# Reading a minibinder interface, one side chain at a time

A tryptophan offers a binder both a broad aromatic face and a ring NH that can donate a hydrogen bond. One sits on a strand at this site on the Activator of Hsp90 ATPase homolog 1-like protein from Actinomycetes.

Target sequence, possibly one domain of the protein: MPVEFIGANPSATLMRADSRAGFVSLWEAEWSVQGSGLALLVWVDGDDVVRLLTPDAPLGGWLTDTFSRWFPELEGLPEIGEPVECDVVEWHVGSDHARAKVVGADGTRVVTTISRPVETRPGEAESWQLGGVPWTLTNLLTFCTDATLEVDGARVLGRPEVGGADGRAHSSAVIATHETWTRHVQA

The starting 67-residue minibinder: MRSIRELYIAMIENLFEKAAESKGVTEEEREEFEELMEDLKNAKNDEEFEEAKKKVRAFIFSILDRK

Modelled complex:
Amino acid sequence: MPVEFIGANPSATLMRADSRAGFVSLWEAEWSVQGSGLALLVWVDGDDVVRLLTPDAPLGGWLTDTFSRWFPELEGLPEIGEPVECDVVEWHVGSDHARAKVVGADGTRVVTTISRPVETRPGEAESWQLGGVPWTLTNLLTFCTDATLEVDGARVLGRPEVGGADGRAHSSAVIATHETWTRHVQA
Amino acid sequence: MRSIRELYIAMIENLFEKAAESKGVTEEEREEFEELMEDLKNAKNDEEFEEAKKKVRAFIFSILDRK
């Protein structure tokens, strides 16, 4: 079962009045079968596409086709668009906060933060089918209570959906680090 | 309850075993991995821990990069 990705994928869904106001996902590939690099997905309520901003179109395309498009967080959102080349002005992913500032060649400007961690725990999904391909995911998940998203100078009005049960925190703002995707290979 | 360092150490160990399963490793490579892990486990402060982490991850990535 080959390892195909090692890195991080913080993400946040911002909720307003029980609907999604915005979504952001930060991909940081420290190592992958498609190289090392960065990609950012962003969507704001009213958009007809989920924007993909990346300095590396092959890597960004691979990350979204292989993983993101199949995630529950993207259910009901528009299609992910073609990769847009970008300049990464700021980028930080740590165990206690994440932030990014990215300027797309199309003029898109994204500023985002994920912060105020409340719990870190191991995450695992074994034999998770993504588009008919079985994967094993392992990571460290840091659940956060705050996230901000600004797109083209306009702040998205919303906040993470925060909850918890049985002494375990949950949030739609999560920093996934040490994220490892291992592909199951059919004999 | 494990500390964050202990959780990270366990995850690096698991990552190495996945790399070894996928690519094969020599006994010499296992011994080098163990030496790198000792540096990680014995780090005296955050700076030493981050440096040891970079080294062991680079070692694992080099295994994953070979054909």

The binder meets the target with its first and third helices. Each mutant is compared with the baseline, the best design up to that point. All structures and binding changes here are computed, and none is measured in a laboratory.

## Around the target's Val3, Trp31 and Glu30

The binder's Lys18, in helix 1, rests against Val3 in a target loop. What consequence does alanine in place of Lys18 have for binding?

Prediction: binding becomes weaker. Alanine only grazes the target's Met1 and Val3, and the binder's Met11 and Arg57 lose hydrogen bonds to the target's His178. Lysine's long hydrocarbon stem probably covers Val3 as a methyl group cannot.

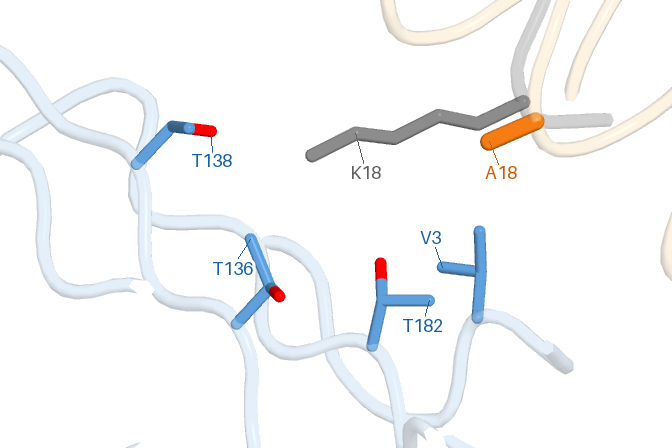
Alanine in place of Lys18 near Val3 and Thr182, with the old side chain gray, the new one orange and target residues blue. Each close-up shows one of several predicted models, with close polar atoms joined by dashes; the text follows the consensus of the predictions, so the two can differ.

In helix 3, the binder's Asp65 hydrogen-bonds to the target's Trp31. What happens to binding with glutamate in place of Asp65?

Prediction: it likely drops sharply. The binder no longer settles into a reliable position. The charge is the same, so the extra methylene may carry the carboxylate past its partner.

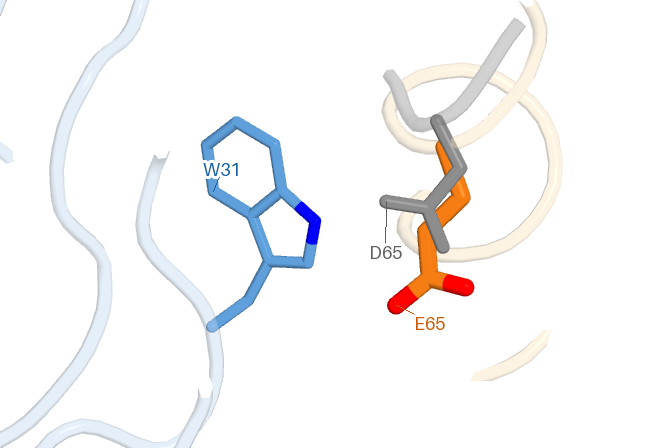
Glutamate in place of Asp65, with the target's Trp31.

Next door, the binder's Leu64 lies against the target's Val3 and Trp31. Is binding gained or reduced with glutamine in place of Leu64?

Prediction: greatly reduced. Again no trustworthy bound arrangement emerges. A polar amide is presumably a poor substitute between two hydrophobic side chains.

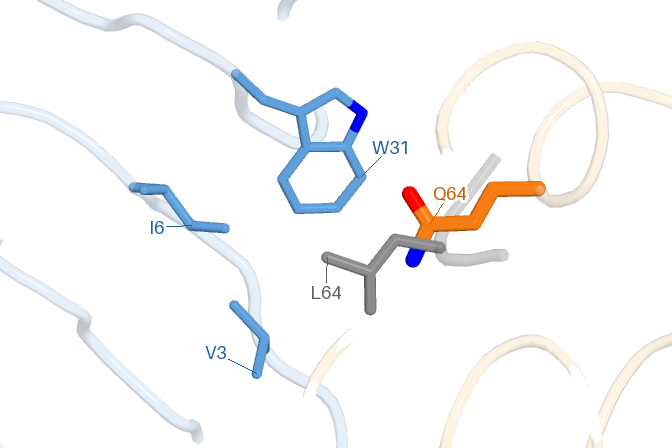
Glutamine in place of Leu64, with the target's Val3, Ile6 and Trp31.

Return to Asp65 and its hydrogen bond to the target's Trp31. True or false: asparagine in place of Asp65 makes a weaker binder.

Prediction: true. Asparagine keeps the bond and leans on the ring, though the binder's Met11 loses its backbone bond to the target's His178. A neutral amide may accept the hydrogen bond less strongly. Together with the glutamate mutant, this suggests that both length and charge matter.

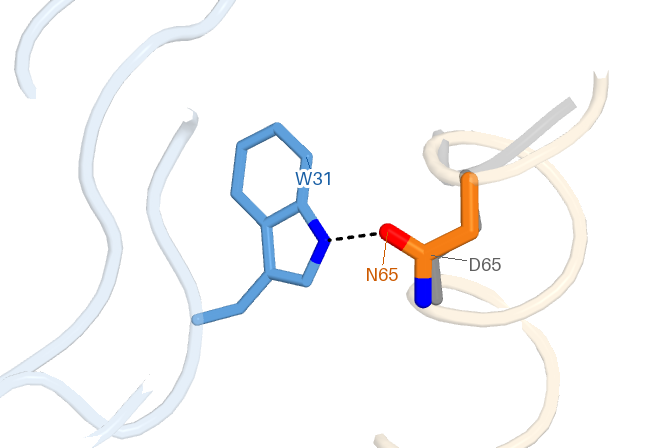
Asparagine in place of Asp65, with the target's Trp31.

The binder's Arg57, also in helix 3, forms a salt bridge with the target's Glu30 and a hydrogen bond with His178. What does valine in place of Arg57 do to binding?

Prediction: binding weakens. Valine makes no lasting contact, and the binder's Lys18 slips off Val3. Losing the positive partner for Glu30 is a likely cause. The starting design remains the baseline.

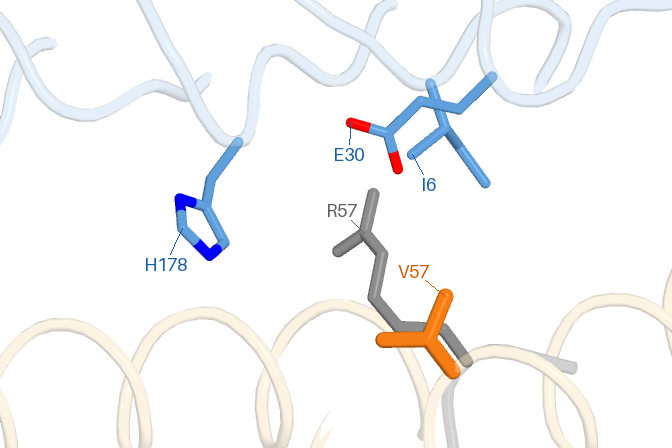
Valine in place of Arg57, with the target's Ile6, Glu30 and His178.

## The His178 loop and its surroundings

The binder's Ile12, in helix 1, only brushes the target's His178. What happens to binding with threonine in place of Ile12?

Prediction: it likely goes up. Thr12 hydrogen-bonds to His178, including through backbone, while the backbone bond from Met11 disappears. The binder's Leu7 and Met11 also reach the target's Pro122 and Thr138. Threonine keeps isoleucine's branching but adds a hydroxyl, which plausibly suits the polar histidine. This mutant becomes the baseline.

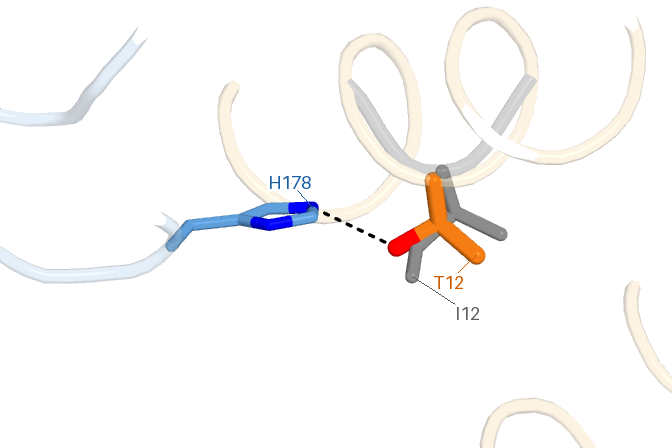
Threonine in place of Ile12, with the target's His178.

In this baseline, the binder's Leu64 rests on the target's Trp31. Is binding gained or reduced with isoleucine in place of Leu64?

Prediction: reduced, and by a lot. Isoleucine still touches Trp31, so the contacts do not explain the loss. Branching closer to the backbone may fit the space or the helix less well.

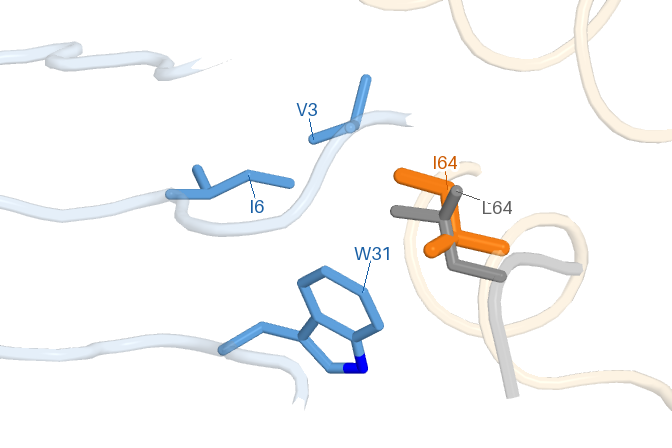
Isoleucine in place of Leu64, with the target's Val3, Ile6 and Trp31.

The binder's Met11, in helix 1, lies across the target's His178 and the strand residues Thr138, Asn139 and Leu140. True or false: glutamine in place of Met11 weakens binding.

Prediction: false, binding strengthens. Gln11 stays against Leu140 and His178 and hydrogen-bonds to the backbone of Asn139. With methionine's slender shape and a polar tip, it probably satisfies an exposed backbone group. Gln11 joins Thr12 in the baseline.

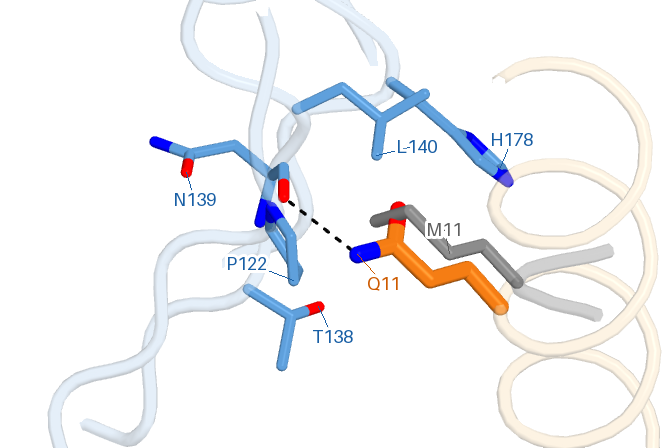
Glutamine in place of Met11, with the target's Asn139, Leu140 and His178.

## Along helix 1 and across to Glu30

Near the start of helix 1, the binder's Ile4 touches the target's Thr120. What consequence does arginine in place of Ile4 have?

Prediction: essentially none; binding is about the same. Arginine keeps the Thr120 contact and hydrogen-bonds to the target's Ser95. At this edge of the site, the new bond may merely replace bonds to water. The baseline keeps isoleucine.

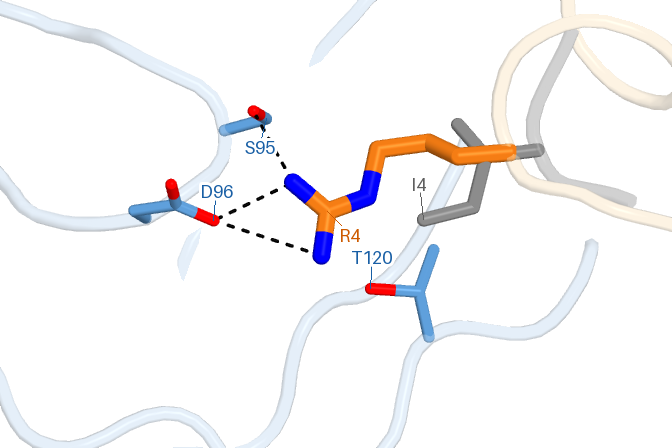
Arginine in place of Ile4, with the target's Ser95, Asp96 and Thr120.

The binder's Leu15 nestles against the target's Val3 and Ile6. What happens to binding with methionine in place of Leu15?

Prediction: it likely goes down. Methionine touches Ile6 and His178 but leaves Val3, and the binder's Lys18 loses both Val3 and a hydrogen bond to the target's Thr182. Leucine's forked end seems to fill this hydrophobic patch better than an unbranched chain.

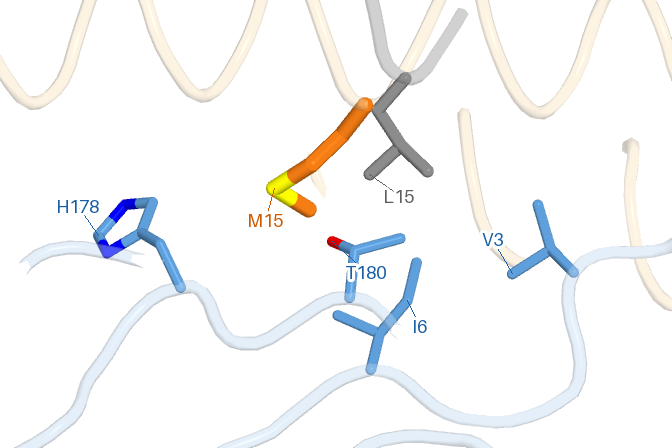
Methionine in place of Leu15, with the target's Val3, Ile6 and His178.

The binder's Thr12 hydrogen-bonds to the target's His178. Is binding gained or reduced with leucine in place of Thr12?

Prediction: much reduced. Leucine finds no stable partner, and farther along the helix Leu15 loses Val3 and Lys18 loses Thr182. A bulkier group with no hydroxyl apparently cannot anchor the helix here.

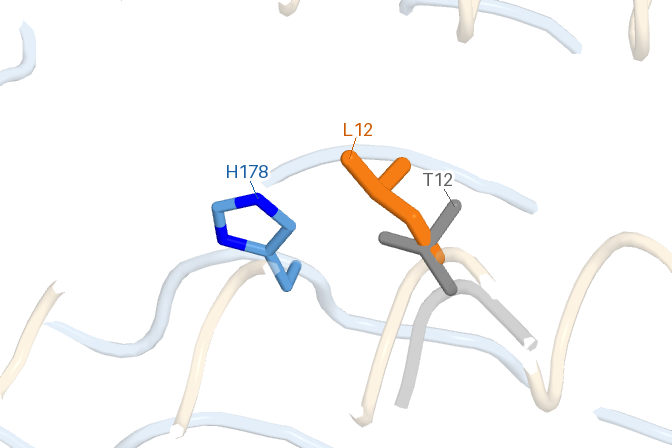
Leucine in place of Thr12, with the target's His178.

The binder's Arg57 still pairs with the target's Glu30 and hydrogen-bonds to His178. True or false: lysine in place of Arg57 makes a weaker binder.

Prediction: false, it makes a stronger one. Lys57 keeps the salt bridge and also lies against Glu30, while its own position and Gln11 both lose contact with His178. Given the valine result, positive charge appears to be what counts, and the slimmer lysine may present it better. Lys57 enters the baseline.

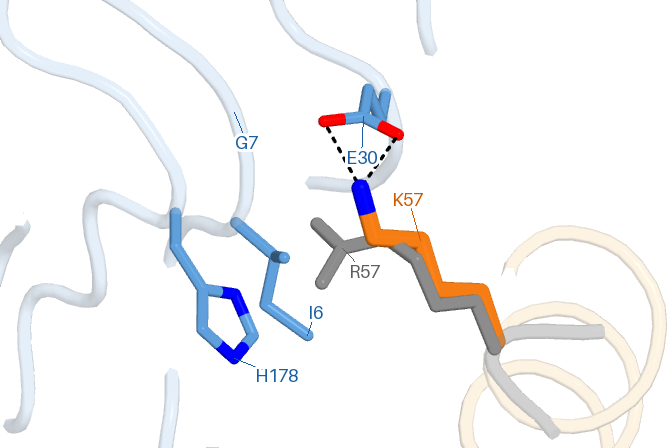
Lysine in place of Arg57, with the target's Glu30 and His178.

## The target surface beneath helix 1

The binder's Gln11 bonds to the backbone of the target's Asn139 and touches Leu140. What consequence does phenylalanine in place of Gln11 have?

Prediction: binding becomes far weaker. The ring spreads over Pro122, Thr138, Asn139, Leu140 and His178, but cannot make the hydrogen bond. Wider contact apparently does not repay that loss, and the rigid ring may crowd the site.

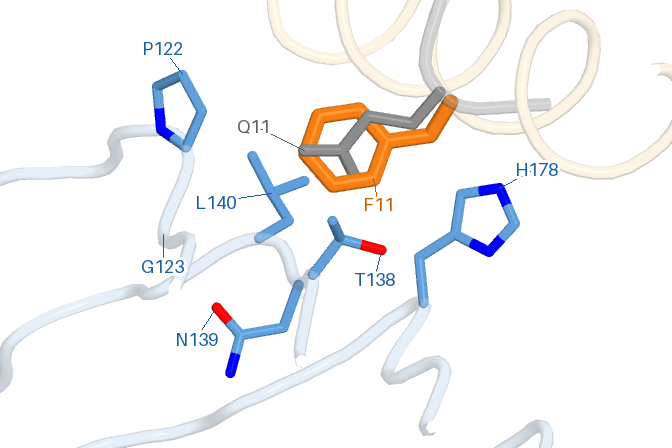
Phenylalanine in place of Gln11, with the target's Pro122, Asn139 and Leu140.

Late in helix 1, the binder's Ser22 just skims Pro2 in a target loop. What happens to binding with aspartate in place of Ser22?

Prediction: it likely falls steeply. Aspartate presses against Pro2, and the binder's Leu64 loses its contact with Val3. A larger, charged group beside this nonpolar stretch may disturb the loop's fit.

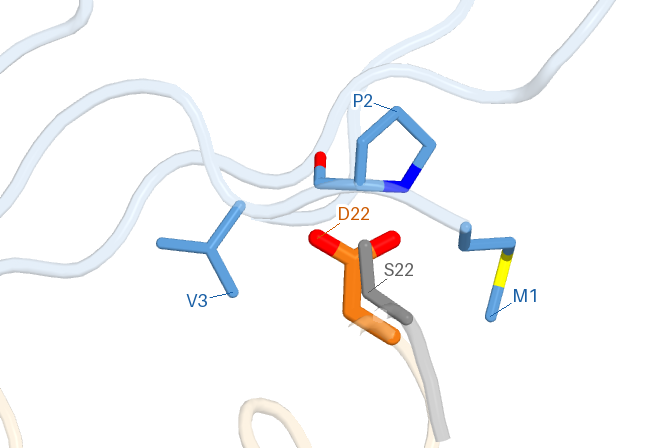
Aspartate in place of Ser22, with the target's Met1, Pro2 and Val3.

Consider again Thr12 and its hydrogen bond to the target's His178. Is binding gained or reduced with asparagine in place of Thr12?

Prediction: sharply reduced. Asparagine still bonds to His178, and Gln11 regains contact with it, so the contacts leave the drop unexplained. Threonine's compact shape may matter as much as its polarity.

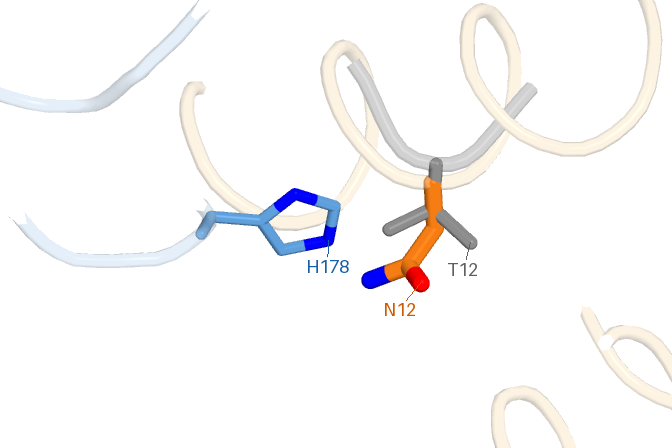
Asparagine in place of Thr12, with the target's His178.

The binder's Tyr8 lies against the target's Leu140 and His178. True or false: histidine in place of Tyr8 weakens binding.

Prediction: true, and severely. Histidine keeps only Leu140, while the binder's Ile4 and Leu15 lose their contacts with Thr120 and Val3. The smaller, more polar ring probably cannot span both partners, letting the helix shift.

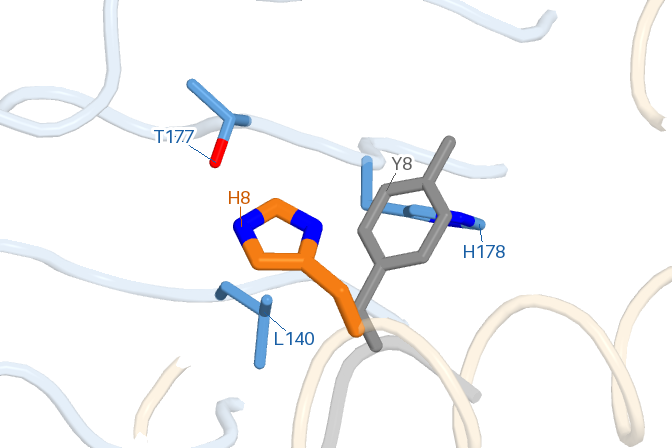
Histidine in place of Tyr8, with the target's Leu140, Thr177 and His178.

The binder's Leu15 still covers the target's Val3 and Ile6. What does alanine in place of Leu15 do to binding?

Prediction: binding becomes much weaker. Alanine hardly reaches Ile6 or Thr180, Tyr8 comes off Leu140, and Lys18 comes off Val3. It likely leaves a gap that methionine at least partly fills.

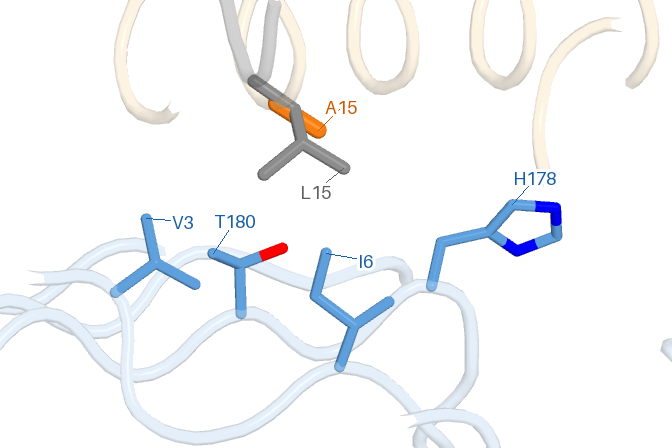
Alanine in place of Leu15, with the target's Val3, Ile6 and Thr180.

The binder's Gln11 holds the backbone of the target's Asn139 and rests on Leu140. What happens to binding with histidine in place of Gln11?

Prediction: it likely drops a long way. Histidine touches Pro122, Asn139 and Leu140 without forming the backbone bond. Although polar, its ring seems unable to aim a hydrogen bond as flexible glutamine does.

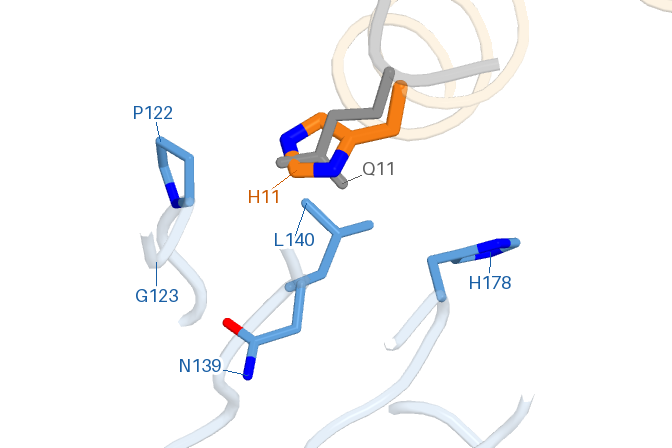
Histidine in place of Gln11, with the target's Pro122, Asn139 and Leu140.

## What this target wants

The best design carries Gln11, Thr12 and Lys57. It is predicted to bind far better than the starting design, through a confidently modelled interface.

Final sequence: MRSIRELYIAQTENLFEKAAESKGVTEEEREEFEELMEDLKNAKNDEEFEEAKKKVKAFIFSILDRK

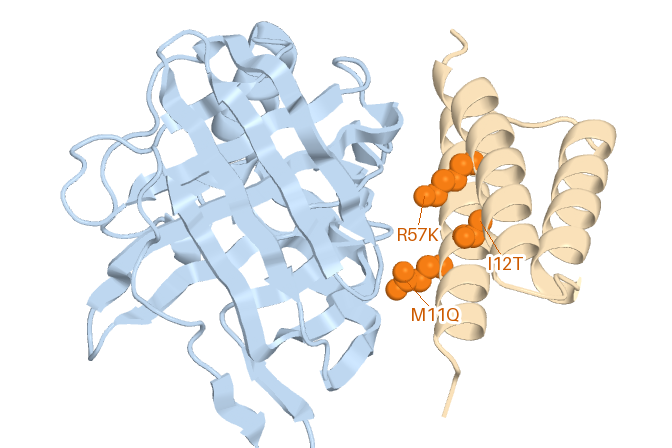
The final complex, with the target pale blue, the binder pale orange and side chains that differ from the start as orange spheres.

On helix 1, the predictions favor precisely sized polar groups: glutamine at 11 for the backbone of the target's Asn139, and threonine at 12 for His178. Around them they favor tyrosine at 8 across Leu140 and His178, leucine at 15 on Val3 and Ile6, and lysine at 18 reaching Val3 and Thr182. Position 4 accepts either isoleucine or arginine.

On helix 3, they favor lysine at 57 for the target's Glu30, leucine at 64 for Val3 and Trp31, and aspartate at 65 for Trp31. The binder's Leu7 and Phe61 also supply hydrophobic contact, but neither is varied here.

The predictions argue against rings at 11, shrinking 8, 15 or 18, removing the charge at 57, and putting aspartate at 22 beside the target's Pro2. Even close substitutes fare poorly at 12, 64 and 65, so a side chain here appears to need the matching shape as well as the matching chemistry.